# Recognizing an acyltransferase around its lone tryptophan

A single tryptophan sat in a loop of the target, an acyltransferase or possibly one domain of it. Its broad aromatic ring was surrounded by glycine-containing loops and by strands bearing isoleucines and glutamates. The binder was a helical miniprotein of 93 residues. All structures and outcomes described here were predictions from models, and none was checked by experiment.

Target sequence: MDHEAHGIKPDETRQLGEIGKAIIGKNAWVGNNVTILKNSEIGDNSIVATGSVVTGKFPANFIIGGIPANFIEEV

Starting binder: SERERAEARARRRILFQAAQAFALSLSRYYGVPAEFEERTARIAELSDVEEQRRRFAALGRELGRAIDEIPGVSESDRRLMRRILRRLVALLQ

In silico complex, binder last:
Amino acid sequence: MDHEAHGIKPDETRQLGEIGKAIIGKNAWVGNNVTILKNSEIGDNSIVATGSVVTGKFPANFIIGGIPANFIEEV
Amino acid sequence: SERERAEARARRRILFQAAQAFALSLSRYYGVPAEFEERTARIAELSDVEEQRRRFAALGRELGRAIDEIPGVSESDRRLMRRILRRLVALLQ
Repeated sequence: MDHEAHGIKPDETRQLGEIGKAIIGKNAWVGNNVTILKNSEIGDNSIVATGSVVTGKFPANFIIGGIPANFIEEV
Repeated sequence: SERERAEARARRRILFQAAQAFALSLSRYYGVPAEFEERTARIAELSDVEEQRRRFAALGRELGRAIDEIPGVSESDRRLMRRILRRLVALLQ
């Protein structure tokens, strides 16, 4: 695993004022219209489905999604 | 049961939304054509599940070739992209 921040970065197209303290892992794949609430964690290499609202802490290598986001499948 | 069918439909919808997220990021950060995300969204809206399967598998082959052609990525990053793509295609069959 590359330790550098050269991996794939999340791209968030809709932001509300609760995002500022979330932890987003390296190589995360974040869809359009995702809201990531503060104190959330998205693990390395995970995919966040378009349109999701993330609250809570999710490990690496998962697909998560929904409102609120839940575990869907391992990648 | 009806609950199981509803849960399966909801899961499938979220999986297509994950495929959209993956294709979008490939477009924004790696120059893969933006059409892949758009086509994924349109495929997700089809009512015929067998046609969805067929069209997404075909899109997956095209996207796989696009991933192979991304300039300047490490082989480990390219392998990760291909693994994710294969997984998404498998999950949406």

The binder's first helix ran from the target's I63 and I72, past A49 and T50, to W29, which it met with F22, S25 and L26. Its fourth helix reached the target's W29 and end strand. Each mutant was made from, and compared with, the running best, initially this starting design.

## The tryptophan and the rim of the site

With L26->M, predicted binding weakened. The binder's L26, in the first helix, had rested against the target's W29, and methionine did too, while binder L88 gained a contact with target I47. Nothing in these contacts explained the decline.

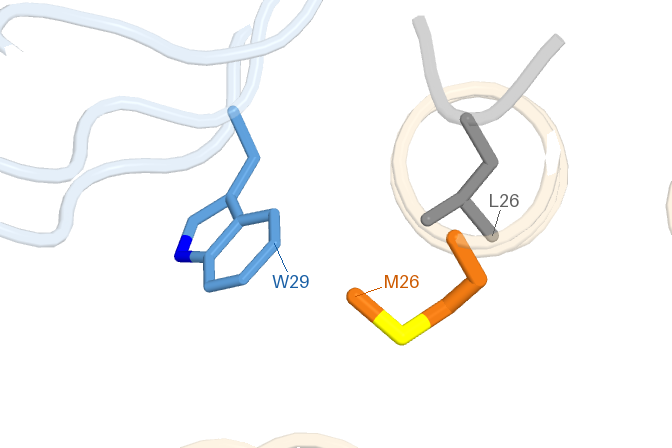
Binder edit L26->M beside target W29, with the old side chain gray, the new one orange and target residues blue. In every panel, a dashed line is a polar contact in that particular model; the description keeps to bonds found in a majority of the models.

The combination of L15->K, R28->N and I84->M was likely a major setback. In the binder, L15 had covered the target's I63 and I72, R28 had hydrogen-bonded to target N32, and I84 had lain against target W29 and V75. The mutant could not be placed reliably on the target. A charged lysine on an isoleucine patch was a plausible cause, but the edits were not separated.

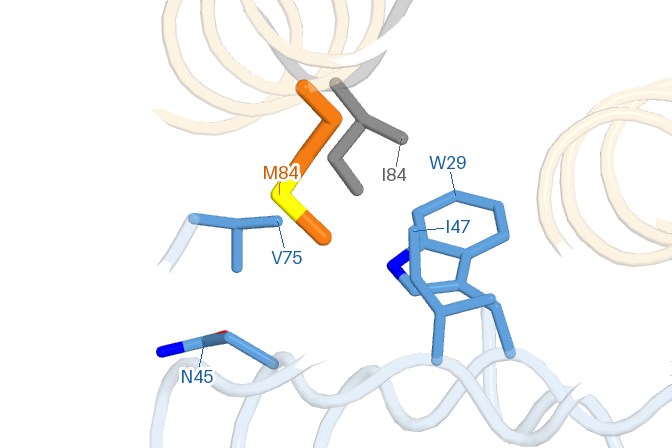
Binder edit I84->M with target W29, N45, I47 and V75.

Introduced into the binder's fourth helix, R83->A gave a predicted affinity that was severely compromised. Arginine had only grazed the target's N61, and alanine made no lasting contact, although binder L88 again met target I47. So faint a lost contact did not account for so large a drop.

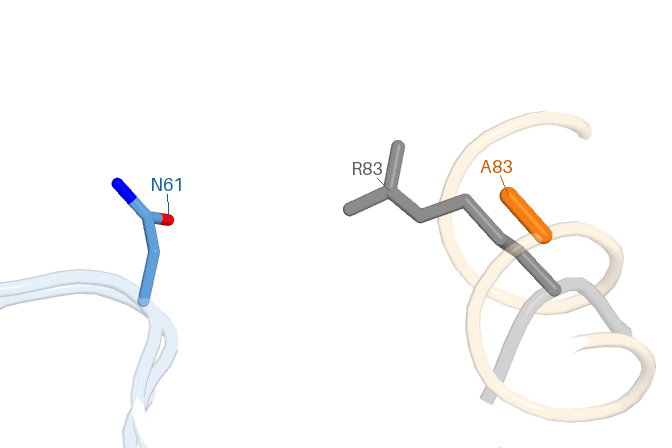
Binder edit R83->A near target N61.

With Y29->A, modelled binding held steady, and the running best was retained. The binder's Y29, late in the first helix, had hydrogen-bonded to the backbone of target K9. Alanine lost touch with the target, while the contact between binder L88 and target I47 reappeared. The hydrogen bond seemed dispensable in this design, perhaps because water could replace it.

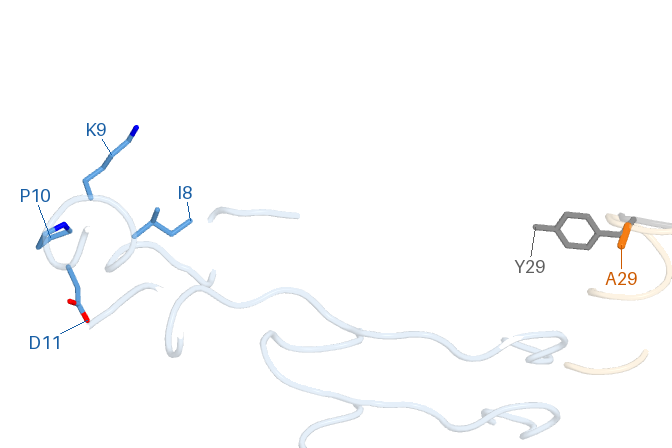
Binder edit Y29->A with target I8, K9, P10 and D11.

Together, L15->I, I84->L and L91->A were likely a serious step backward. Binder L15 and I84 had covered the target's isoleucine pair and its W29 and V75, respectively, and binder L91 had leaned on target E73. No dependable bound arrangement emerged. Two edits merely changed side-chain branching and the third removed bulk, so keeping hydrophobic character was evidently not enough, though no single edit could be blamed.

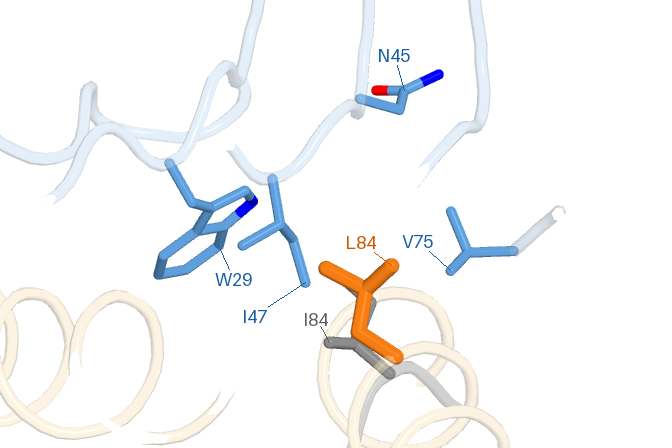
Binder edit I84->L with target W29, N45, I47 and V75.

Placed in the binder's first helix, Y30->F lowered the expected affinity. Tyrosine had brushed the target's H6, whereas phenylalanine settled against target I8 and K9, and binder L88 picked up target I47. The added packing brought no benefit, and the contacts left it unclear why removing the hydroxyl hurt.

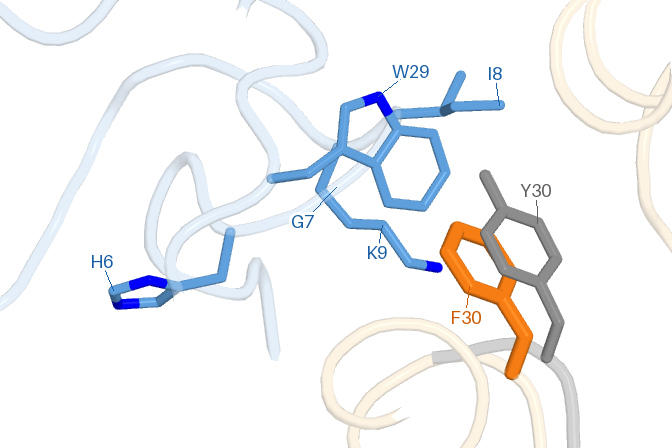
Binder edit Y30->F with target H6, G7, I8, K9 and W29.

## The middle of the first helix and the acidic strand

With A21->W, F22->I and S25->I, predicted binding weakened sharply. Binder A21 had lightly touched the target's W29, V30, G31, I47, V48 and T50, while binder F22 and S25 had packed against W29. The mutant's position on the target was uncertain. Crowding by the new tryptophan, loss of an aromatic partner for target W29 and the bulkier isoleucine at 25 could each have contributed.

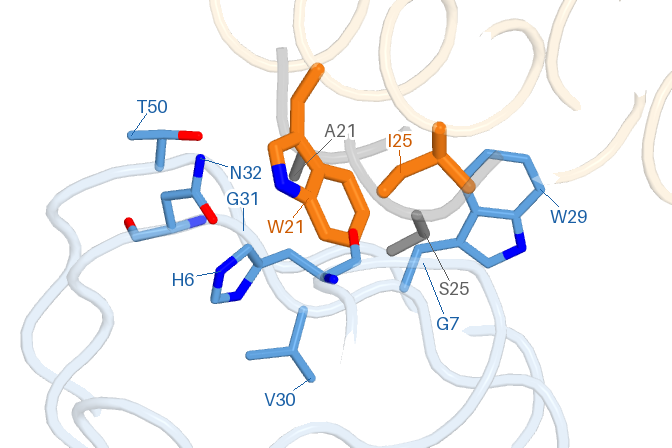
Binder edits A21->W and S25->I with target residues including W29, V30, G31 and T50.

L26->I was likely a wash, and it was not carried forward. Like leucine, the binder's isoleucine lay against target W29. Since methionine had kept that contact too and fared worse, touching the ring did not by itself decide the outcome at this position.

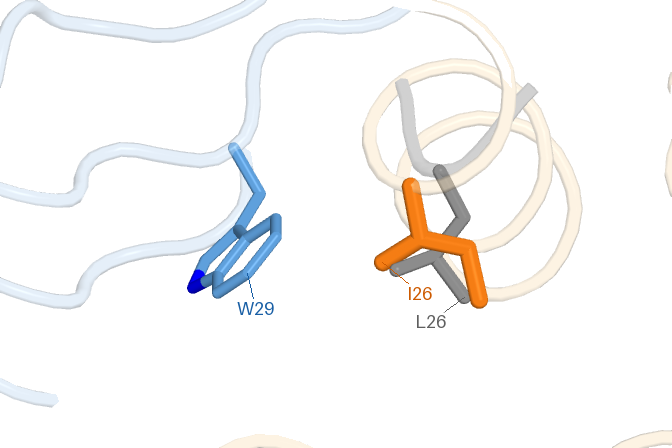
Binder edit L26->I beside target W29.

Introduced into the fourth helix, R87->D left the computed affinity greatly reduced. The binder's arginine had formed a salt bridge with target E73, hydrogen-bonded to the backbone of E74 and packed against V75. With aspartate, no trustworthy complex was obtained. A short, negative side chain presumably could neither reach these partners nor complement their acidity.

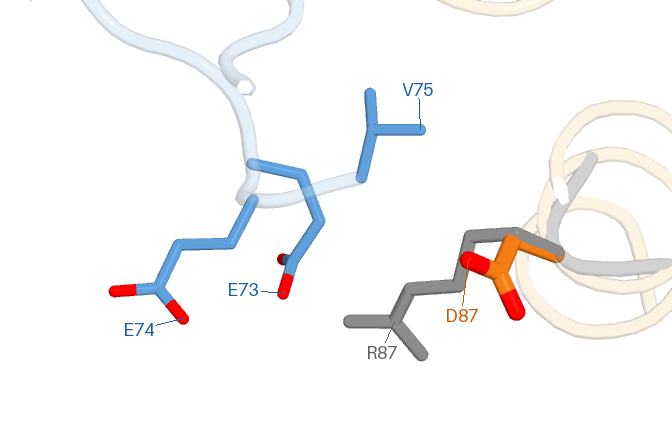
Binder edit R87->D with target E73, E74 and V75, the mutant laid onto the earlier design's pose.

With Q17->L, predicted binding was about unchanged, so glutamine stayed. Both versions of this first-helix residue packed on the target's A49 and T50 and kept a backbone-to-backbone hydrogen bond with T50, but leucine lost a further hydrogen bond involving backbone there. Binder L80 gained contact with target N45, and binder L24 left target G31. The packing and the shared backbone bond may have mattered more than the amide.

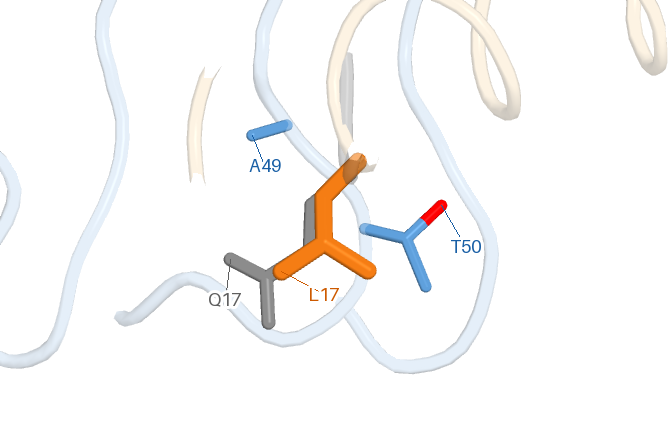
Binder edit Q17->L with target A49 and T50.

A21->M was likely a heavy setback. The binder's alanine had sat close to the target's W29 to G31 loop and to I47, V48 and T50, and methionine left the binding mode unresolved. Together with the earlier mutant carrying tryptophan here, this suggested that the helix lay too near the target to accept a large side chain.

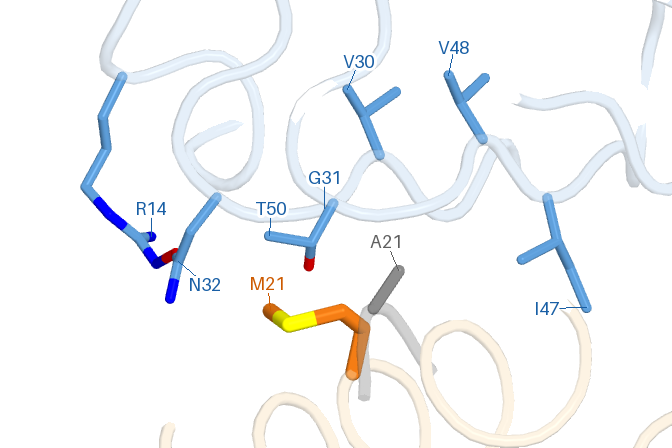
Binder edit A21->M with target residues including V30, G31, I47, V48 and T50.

Built into the fourth helix, L91->N gave a much poorer predicted affinity. Binder L91 had packed against target E73, and the mutant had no reliable placement. Glutamate has a nonpolar stem beneath its charge, which leucine could probably cover better than the shorter, polar asparagine.

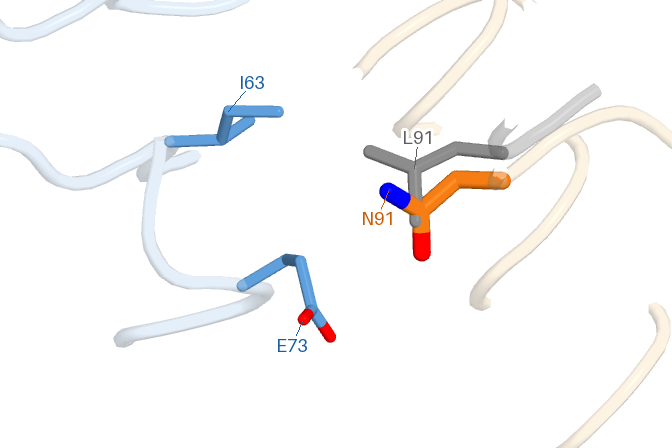
Binder edit L91->N with target I63 and E73.

## The loops flanking the tryptophan

With Q20->E, L26->A and R28->N, all in the first helix, predicted binding improved, and this mutant became the running best. Binder position 20 skimmed target T50 both before and after. A26 only grazed target W29, and N28 gave up arginine's hydrogen bond to target N32, while binder L80 came to rest on W29. The smaller residue at 26 may have let the helices settle differently around the ring, but no edit could be credited alone. The result did show that R28->N, also present in the second mutant, could be accommodated.

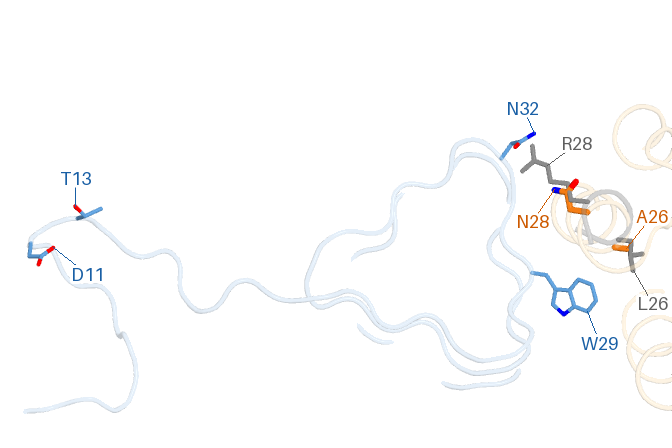
Binder edits R28->N and L26->A with target D11, T13, W29 and N32.

S25->N was likely an improvement, and it joined the running best. In the preceding design, binder S25 had packed on target W29 and hydrogen-bonded to the backbone of V30. Asparagine kept both interactions and added a hydrogen bond to the backbone of target G7. Binder Y29 also gained a hydrogen bond to that backbone and packed against target G7 and I8. The longer amide apparently bridged two target loops whose exposed backbone suited a polar partner.

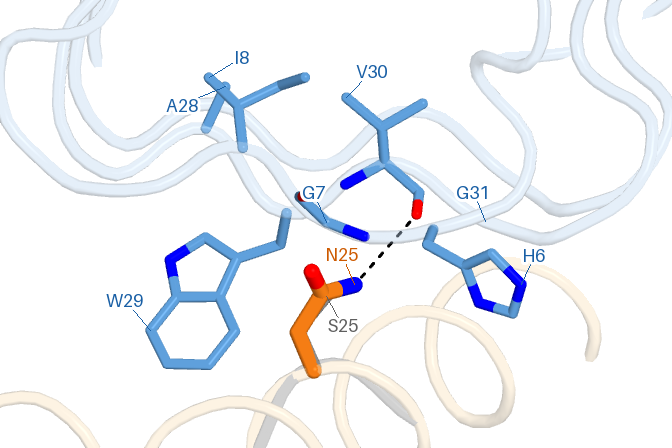
Binder edit S25->N with target residues including G7, I8, W29 and V30, the old binder laid onto the new pose.

## The end strand and the neighboring contacts

Introduced into this binder, L91->E gave a modelled affinity that was compromised. Glutamate still packed against target E73, but brought like charges together, and the salt bridge from binder R87 to E73 disappeared. New contacts from binder L80, R83 and I84 to target N45, N61 and I47, respectively, did not make up the loss. Repulsion was a reasonable explanation, and as with asparagine, a polar group seemed a poor substitute for leucine.

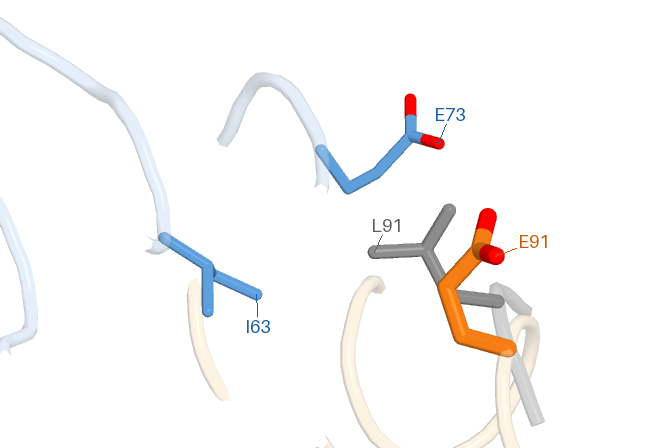
Binder edit L91->E with target I63 and E73.

With A18->W, predicted binding fell steeply. In the running best, this first-helix alanine lightly touched the target's I47, A49 and I63. The mutant could not be positioned with confidence, probably because the large ring had no room. Like A21, one helical turn away, binder A18 appeared to mark a point of close approach.

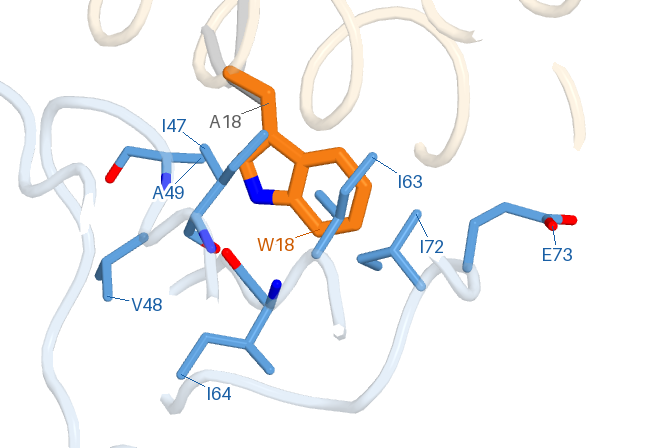
Binder edit A18->W with target residues including I47, A49, I63 and I72, the mutant laid onto the earlier design's pose.

The set of E20->K, E37->K and R83->K was likely a large setback. Binder K20 still only skimmed target T50, while K37, in the second helix, lost glutamate's hydrogen bond to target N32. Binder K83 packed on target V75, which arginine had merely brushed, and binder Y30 gained target P10. The lost bond or the two charge reversals may have been responsible, but their effects could not be told apart from that of the edit at 83.

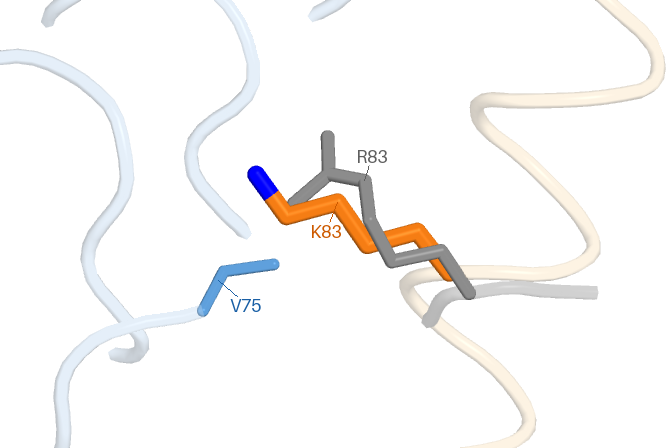
Binder edit R83->K beside target V75.

Introduced together, N25->V, R83->I and I84->F gave a far lower predicted affinity. Binder V25 packed on target G7 and W29 but lost the hydrogen bonds to the G7 and V30 backbone, and binder I83 lost arginine's slight touch on target V75. Binder F84 added target N45 and I47 to isoleucine's partners, W29 and V75, while binder Y30 and L80 gained target P10 and N27, respectively. Wider packing seemingly could not offset the lost polar bridge, although the edits at 83 and 84 might also have done harm.

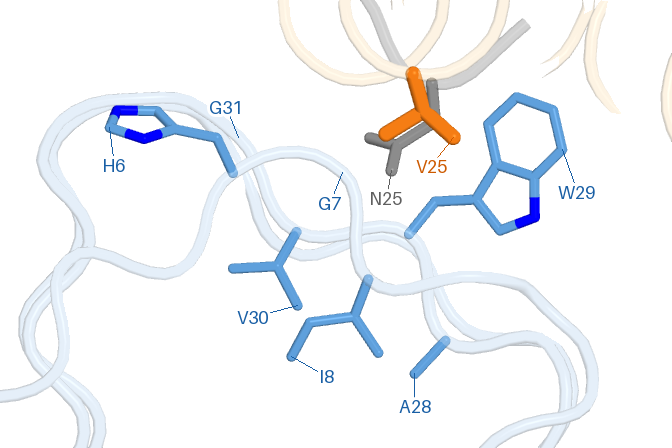
Binder edit N25->V with target residues including G7, W29 and V30.

## The interface as a whole

The best design overall carried Q20->E, S25->N, L26->A and R28->N. It was predicted to bind far better than the starting design, and its interface was modelled with confidence.

Final binder: SERERAEARARRRILFQAAEAFALNASNYYGVPAEFEERTARIAELSDVEEQRRRFAALGRELGRAIDEIPGVSESDRRLMRRILRRLVALLQ

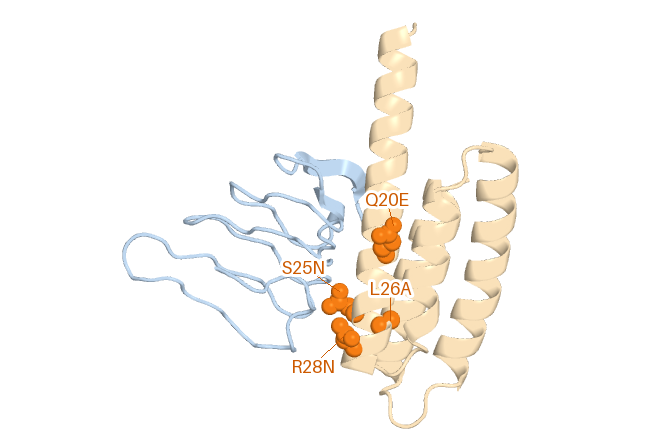
The final complex, with the target pale blue, the binder pale orange and the side chains that differ from the start as orange spheres.

The predictions favored surrounding the target's W29 with aromatic and aliphatic side chains, supplied by binder F22, Y30, L80 and I84, while position 26 could be small. Beside the ring, they favored asparagine at binder position 25, bonding to the backbone of target G7 and V30. Binder I14 and L15 provided nonpolar cover around target I72, Q17 lay against target A49 and T50, and E37 bonded to target N32, although the roles of I14, L15 and E37 were never isolated.

At the target's E73, the models favored positive charge, supplied by binder R11 and R87, with nonpolar L91 alongside. They also preferred keeping binder R83 and Y30, for reasons the contacts did not reveal. The changes they disfavored most clearly were bulk in place of the binder's alanines at 18 and 21, an acidic residue at 87, and a polar or acidic residue at 91.